# Designing a minibinder against a PaaI family thioesterase

The target was a PaaI family thioesterase from a Rhodospirillaceae bacterium.

Target sequence: MKLKLSDGINAARKSGELQPFIQAVPYFRWLNLRAERLGDELITTMPYQDMLIGNPVLPALHGGVTGALLESAAMISLIGAMEEPILPRIINITVEYLRPGRAEDSFATGIVTKQGRRVANVRAMAWQGDRAKLIATASAHFMMT

Starting binder sequence: DIKFNYRIYLVKDPEDGEIYNLLVYFVEYKGKKYLFDFLFDGDVSEEEMKKIAEEAIKKYLSQ

In silico complex, binder last:
Amino acid sequence: MKLKLSDGINAARKSGELQPFIQAVPYFRWLNLRAERLGDELITTMPYQDMLIGNPVLPALHGGVTGALLESAAMISLIGAMEEPILPRIINITVEYLRPGRAEDSFATGIVTKQGRRVANVRAMAWQGDRAKLIATASAHFMMT
Amino acid sequence: DIKFNYRIYLVKDPEDGEIYNLLVYFVEYKGKKYLFDFLFDGDVSEEEMKKIAEEAIKKYLSQ
């Protein structure tokens, strides 16, 4: 079943639930992403799937998969932090890889460092078993209008 | 036919600060899902990156 983006944003506005928005974005569904609020943070989970492995010897996740997780978490956290959610558009995202992602579930969150009328800045981070040992980070800028 | 869905990420090397382009493709072909990563120098245009990446994907899937 395909959900419309407007329905997902309306659900986020009415109830604060991000899952309907997630289900409306095709590559979020491809990655089976979920969002959960844990205290003041909105955590995005990417469950492990065999197809996410880019290096089968290590094994290690595709770098692009970890990038997509970071982009997704940044956007999800930004929407979740808005008083009146709207759909932001990515301007750019720059990723720094710190450790190879292993064949296990991955987690990410975004911290909104600036939320202006036209542009928002979000810093995202990803980890697996140990939050203190990040696998990657990203700096993202979104257009709010 | 192959439907190419992709994302582009700027990747900053934490040691020397060099910027690279990382393309990731999400491709479904004959009922199977594939992911492809392609790393390019930062000075390669998006048009050229896509041309190279999609040709490589086509060759891989045609085997």

All structures and binding effects described here were predicted by computation, and none was measured.

## 1. Leu10 to Asn

Changing Leu10 to Asn left predicted affinity about level with the starting design, which remained the parent sequence. Both residues, in the binder's first strand, formed backbone hydrogen bonds with target Ile93 and Val95 and rested against Thr94. Such strand pairing uses the main chain, which probably explains the tolerance.

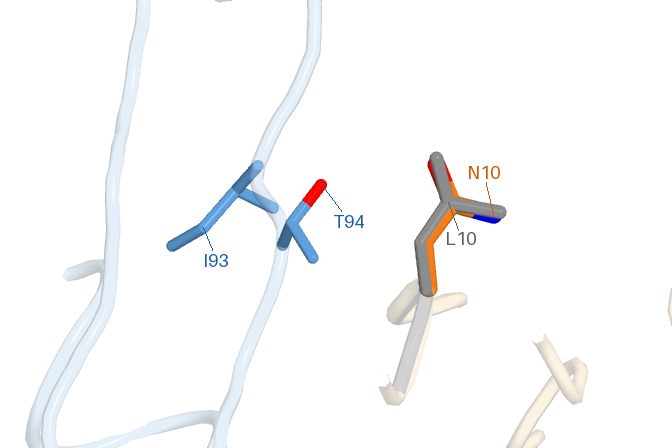
Binder Leu10 to Asn beside target Ile93 and Thr94, with the old side chain gray, the new one orange and target residues blue. Here and below, any dashes link polar atoms that lie close in one sampled model; only those that persist from model to model count as bonds in the text.

## 2. Asn5 to Ile

Asn5 to Ile produced tighter predicted binding and became the parent sequence. Asn5, in the first strand, had no steady contact, whereas isoleucine lay against target Tyr27, plausibly giving that ring a nonpolar partner. Binder Phe26 also gained contact with target Leu31 and Ala68, although other contacts lapsed.

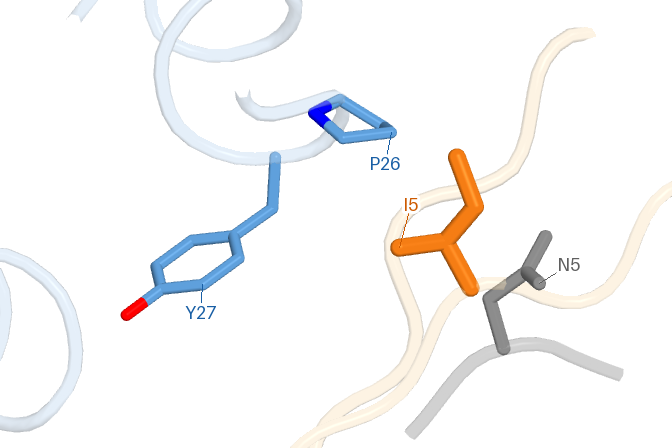
Binder Asn5 to Ile with target Pro26 and Tyr27.

## 3. Lys33 to Gln

With Lys33 changed to Gln, modelled binding appeared essentially unaffected, and the parent sequence stayed. This third-strand residue lost hydrogen bonds to target Gln49 and the Trp30 backbone but still leaned on Trp30 and Met51. Those bonds seemed dispensable, or were offset by shifts elsewhere.

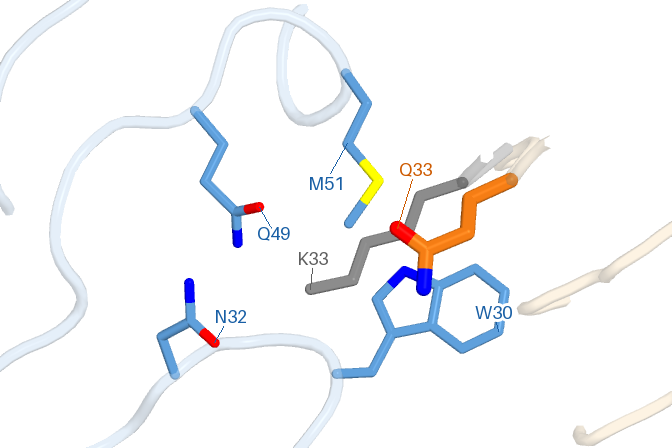
Binder Lys33 to Gln with target Trp30, Asn32, Gln49 and Met51.

## 4. Leu35 to Val

Leu35 to Val improved predicted binding and was carried forward. In the third strand, valine kept leucine's contacts with target Trp30, His62 and Val65, adding Met51 and a backbone hydrogen bond to His62. Its compact, strand-favoring side chain may have seated better, despite hydrogen bonds lost elsewhere.

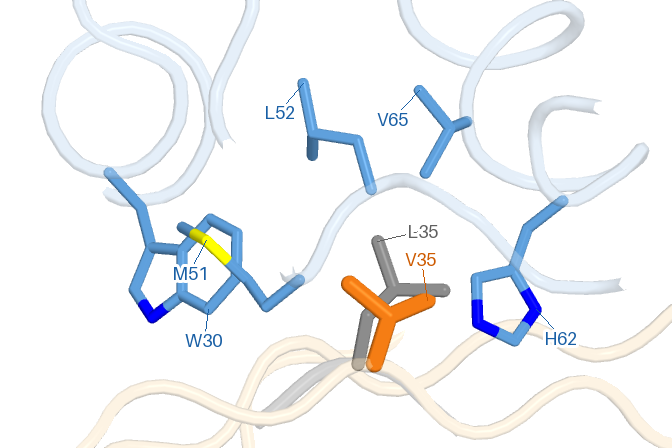
Binder Leu35 to Val with target Trp30, Met51, Leu52, His62 and Val65.

## 5. Tyr9 to Ile, Leu10 to Ser, Lys33 to Trp

The predicted interaction suffered when Tyr9 to Ile, Leu10 to Ser and Lys33 to Trp were combined, so none was kept. In the first strand, Ile9 gave up tyrosine's hydrogen bonds to target Ala68 and Glu71 and lay against Gly64, Gly67 and Val95. Binder Ser10 preserved the strand pairing, while Trp33 lost the hydrogen bond to the target's Trp30 backbone. No single change could be blamed.

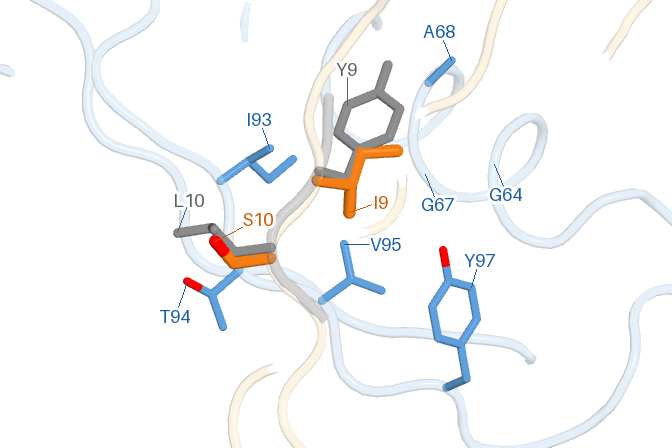
Binder Tyr9 to Ile and Leu10 to Ser with target Gly64, Gly67, Ala68, Ile93, Thr94, Val95 and Tyr97.

## 6. Arg7 to Ser

In the modelled complex, the Arg7 to Ser mutant bound less favorably than the parent sequence and was dropped. Arginine had reached from the first strand to lie against target Tyr27 and form a salt bridge with Glu71. Serine scarcely reached either, suggesting that arginine's length and charged head suited this site.

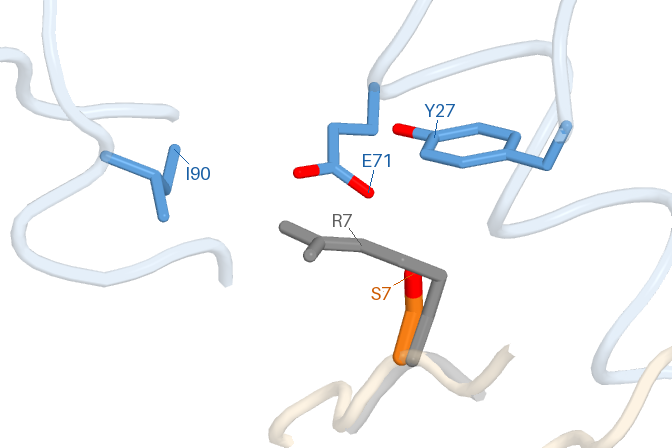
Binder Arg7 to Ser with target Tyr27, Glu71 and Ile90.

## 7. Arg7 to Glu, Val11 to Ile, Phe26 to Lys

Together, Arg7 to Glu, Val11 to Ile and Phe26 to Lys caused a steep decline in predicted affinity and were discarded. The mutant could not be placed reliably on the target. In the parent sequence, Val11 had touched target Tyr97, and second-strand Phe26 had nestled among target Tyr27, Trp30, Leu31 and Ala68. Putting lysine in that hydrophobic patch, or glutamate near target Glu71, could each have been costly.

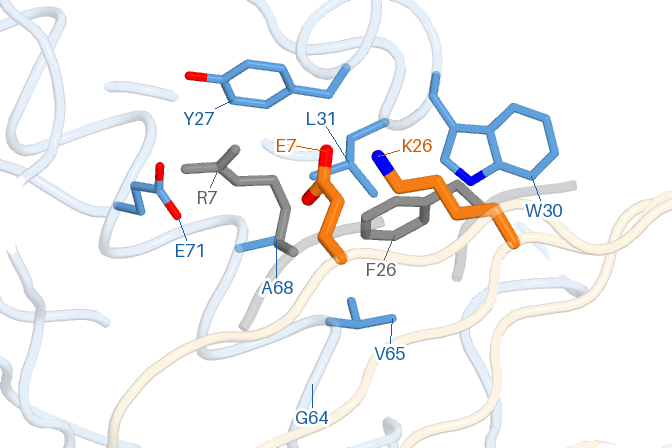
Binder Phe26 to Lys and Arg7 to Glu with target Tyr27, Trp30, Leu31, Gly64, Val65, Ala68 and Glu71.

## 8. Tyr9 to Met, Lys12 to Pro, Val27 to Ile

Tyr9 to Met, Lys12 to Pro and Val27 to Ile jointly gave tighter predicted binding, and all entered the parent sequence. Binder Met9 touched target Gly64, Gly67 and Val95, just as Ile9 had, so losing tyrosine's hydrogen bonds did not by itself dictate the outcome. Pro12, lacking an amide hydrogen, gave up the backbone bond to target Val95 and rested on Thr94. Second-strand Ile27 formed a backbone hydrogen bond to target Trp30, which valine had only grazed. The credit could not be divided.

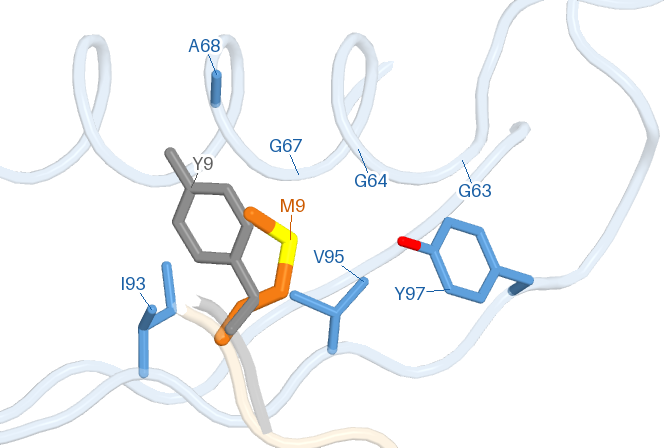
Binder Tyr9 to Met with target Gly63, Gly64, Gly67, Ala68, Ile93, Val95 and Tyr97.

## 9. Asp37 to Pro

With Asp37 changed to Pro, predicted binding appeared greatly diminished, and the change was rejected. Third-strand Asp37 had hydrogen-bonded to the backbone of target Gly63 and Gly64, whereas proline kept only the contact with His62. Those glycines begin a helix, where free amide groups welcome a carboxylate, so a helix cap was probably lost.

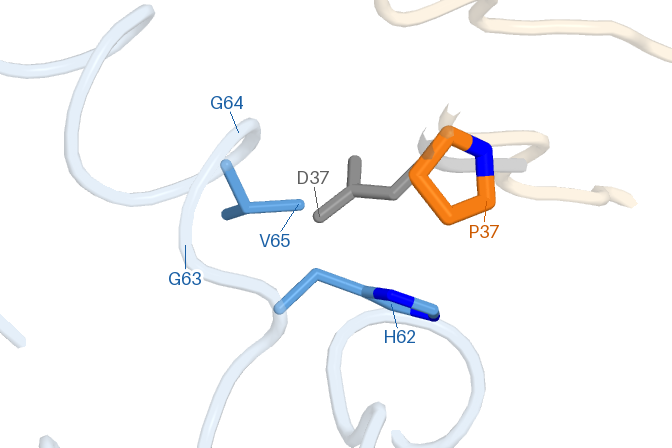
Binder Asp37 to Pro with target His62, Gly63, Gly64 and Val65.

## 10. Phe26 to Trp

Phe26 to Trp made predicted binding deteriorate sharply and was not kept. Tryptophan still touched target Tyr27, Trp30, Leu31 and Ala68. However, binder Ile5 left target Pro26 and Tyr27 for Trp30, and binder Ile27 lost its backbone hydrogen bond. The larger ring may have displaced its neighbors.

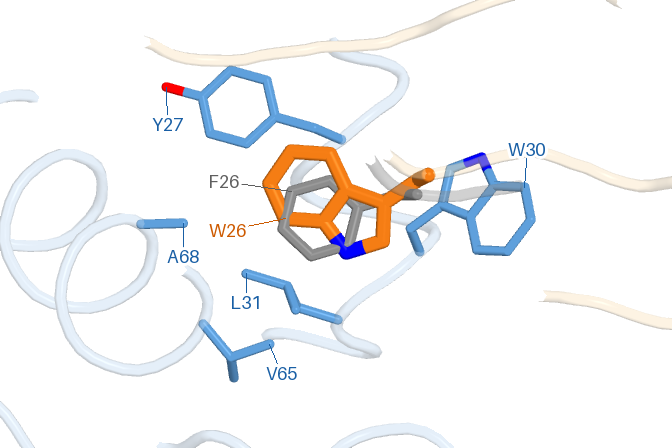
Binder Phe26 to Trp with target Tyr27, Trp30, Leu31, Val65 and Ala68.

## 11. Phe26 to Ser

The predicted interaction suffered badly with Phe26 to Ser, so phenylalanine stayed. Serine hydrogen-bonded to target Tyr27 and touched Trp30, but no longer reached Leu31 or Ala68. With larger and smaller replacements both disfavored, the patch seemed to suit phenylalanine's size and nonpolar character.

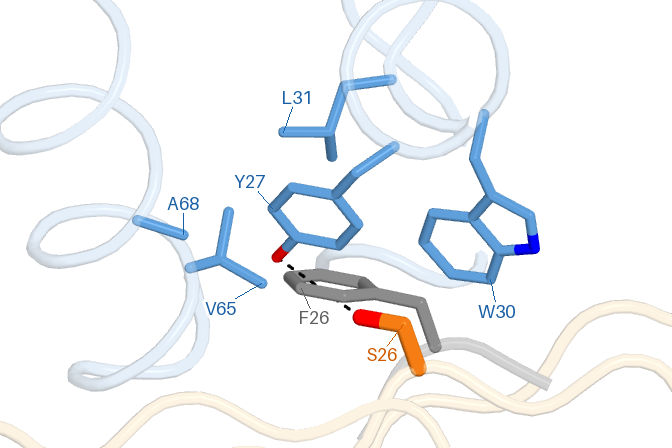
Binder Phe26 to Ser with target Tyr27, Trp30, Leu31, Val65 and Ala68.

## 12. Ile8 to Thr

In the modelled complex, the Ile8 to Thr mutant bound about as favorably as the parent sequence, which was retained. This first-strand position only brushed target Ile93, and threonine added just a glancing contact with Glu71, so little was probably at stake.

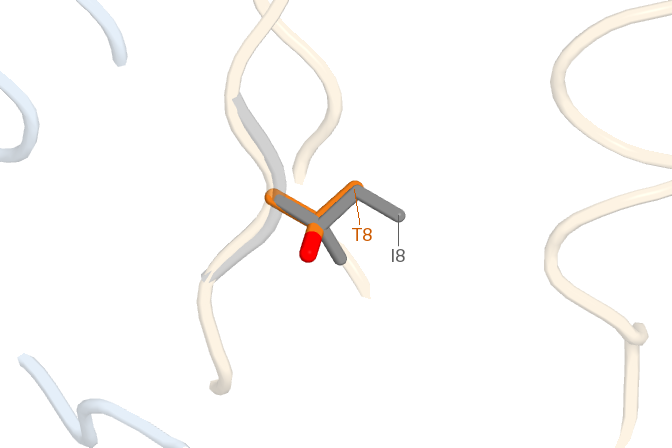
Binder Ile8 to Thr, with no target residue near enough to be drawn.

## 13. Arg7 to Ala, Leu10 to Lys, Tyr34 to Phe

Arg7 to Ala, Leu10 to Lys and Tyr34 to Phe together lowered predicted affinity and were set aside. Binder Ala7 still touched target Tyr27 but lost the salt bridge to Glu71. Binder Lys10 kept the strand pairing, and third-strand position 34 remained marginal. Given the serine mutant, removing arginine was the likeliest cause, though this mutant did not isolate it.

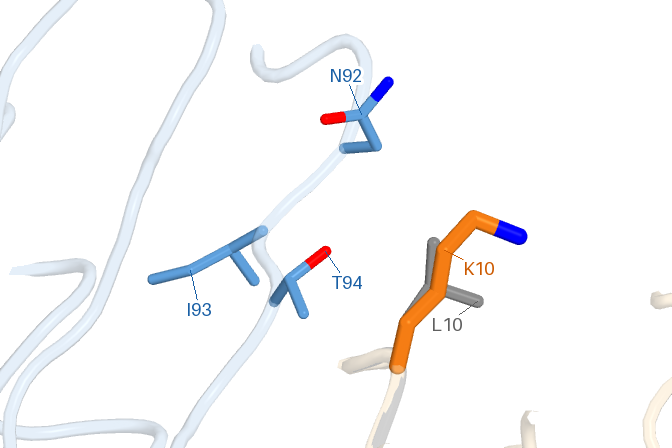
Binder Leu10 to Lys with target Asn92, Ile93 and Thr94.

## 14. Val24 to Lys, Ile27 to Met, Asp37 to Tyr

Val24 to Lys, Ile27 to Met and Asp37 to Tyr produced far looser predicted binding, and none was adopted. No trustworthy binding geometry emerged. Second-strand Val24 had sat against target Gly64, where lysine might be crowded, and Tyr37 lacked the capping carboxylate. Binder Ile27 had bonded through its backbone, which methionine could in principle also do. The individual effects remained unresolved.

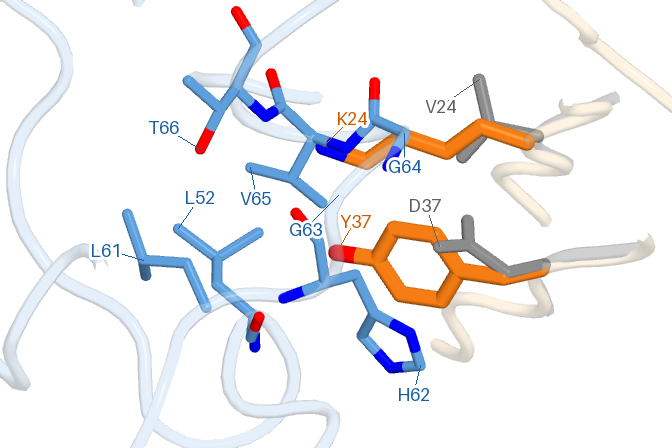
Binder Asp37 to Tyr and Val24 to Lys, laid onto the parent's pose, with target Leu52 and Leu61 through Thr66.

## 15. Arg7 to Lys

With Arg7 changed to Lys, modelled binding appeared diminished, so arginine stayed. Lysine kept both the contact with target Tyr27 and the salt bridge to Glu71, so the contacts did not explain the decline. Arginine's flat guanidinium group may have engaged these partners better.

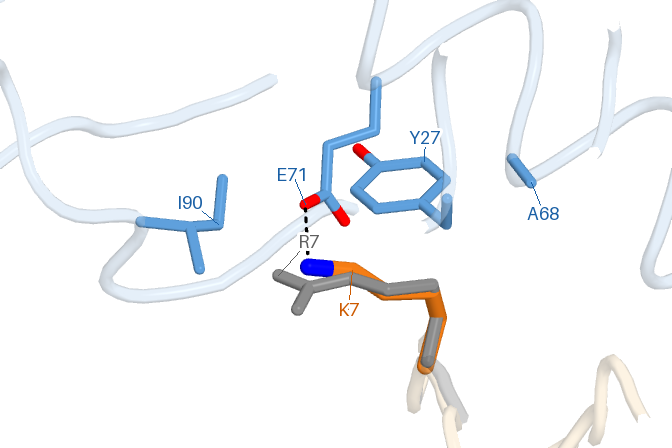
Binder Arg7 to Lys with target Tyr27, Ala68, Glu71 and Ile90.

## 16. Tyr34 to Lys

Predicted binding held roughly steady with Tyr34 to Lys, and the parent sequence was unchanged. Both side chains only skimmed target Trp30 and Met51, which probably explains why replacing a ring with a charge mattered little.

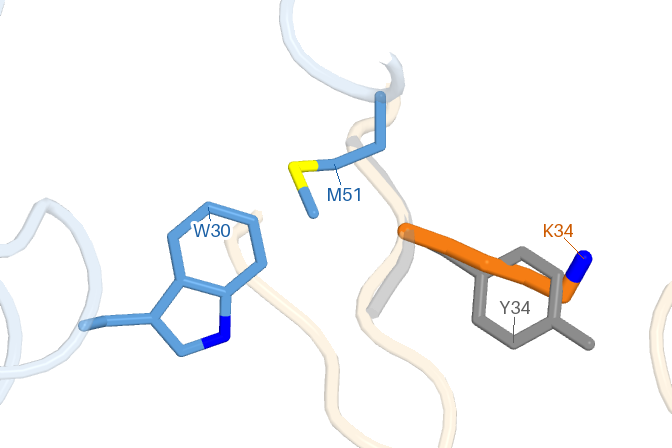
Binder Tyr34 to Lys with target Trp30 and Met51.

## What the predictions favor

The best design was mutant 8, carrying Asn5 to Ile, Tyr9 to Met, Lys12 to Pro, Val27 to Ile and Leu35 to Val. Its interface was confidently modelled, and its predicted binding was far better than the starting design's.

Final binder sequence: DIKFIYRIMLVPDPEDGEIYNLLVYFIEYKGKKYVFDFLFDGDVSEEEMKKIAEEAIKKYLSQ

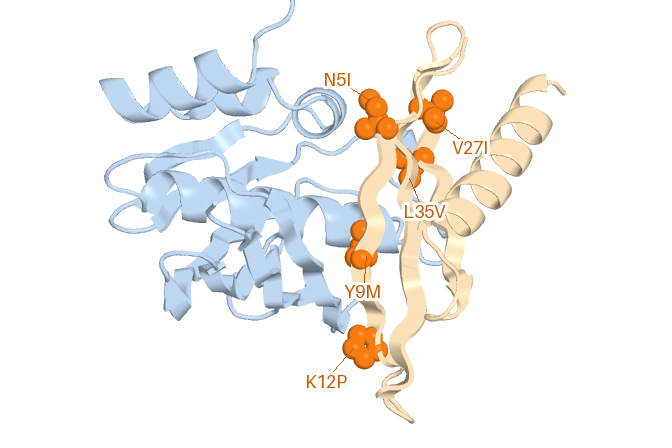
The final complex, with the target pale blue, the binder pale orange and side chains that differ from the start as orange spheres.

The predictions favored phenylalanine at binder position 26, filling the patch of target Tyr27, Trp30, Leu31 and Ala68. They also favored nonpolar support from isoleucine at position 5, against target Pro26 and Tyr27, and compact valine at position 35, among target Trp30, Met51, Leu52, His62 and Val65. Binder Met9, Pro12 and Ile27 were supported only as a group.

The preferred polar anchors were binder Arg7, paired with target Glu71, and binder Asp37, bonded to the backbone of target Gly63 and Gly64. Position 10 paired with the target's strand through its backbone and, like positions 8, 33 and 34, tolerated a different side chain.

The predictions argued against enlarging or shrinking binder Phe26, removing the carboxylate of Asp37, or replacing Arg7, even with another positive residue.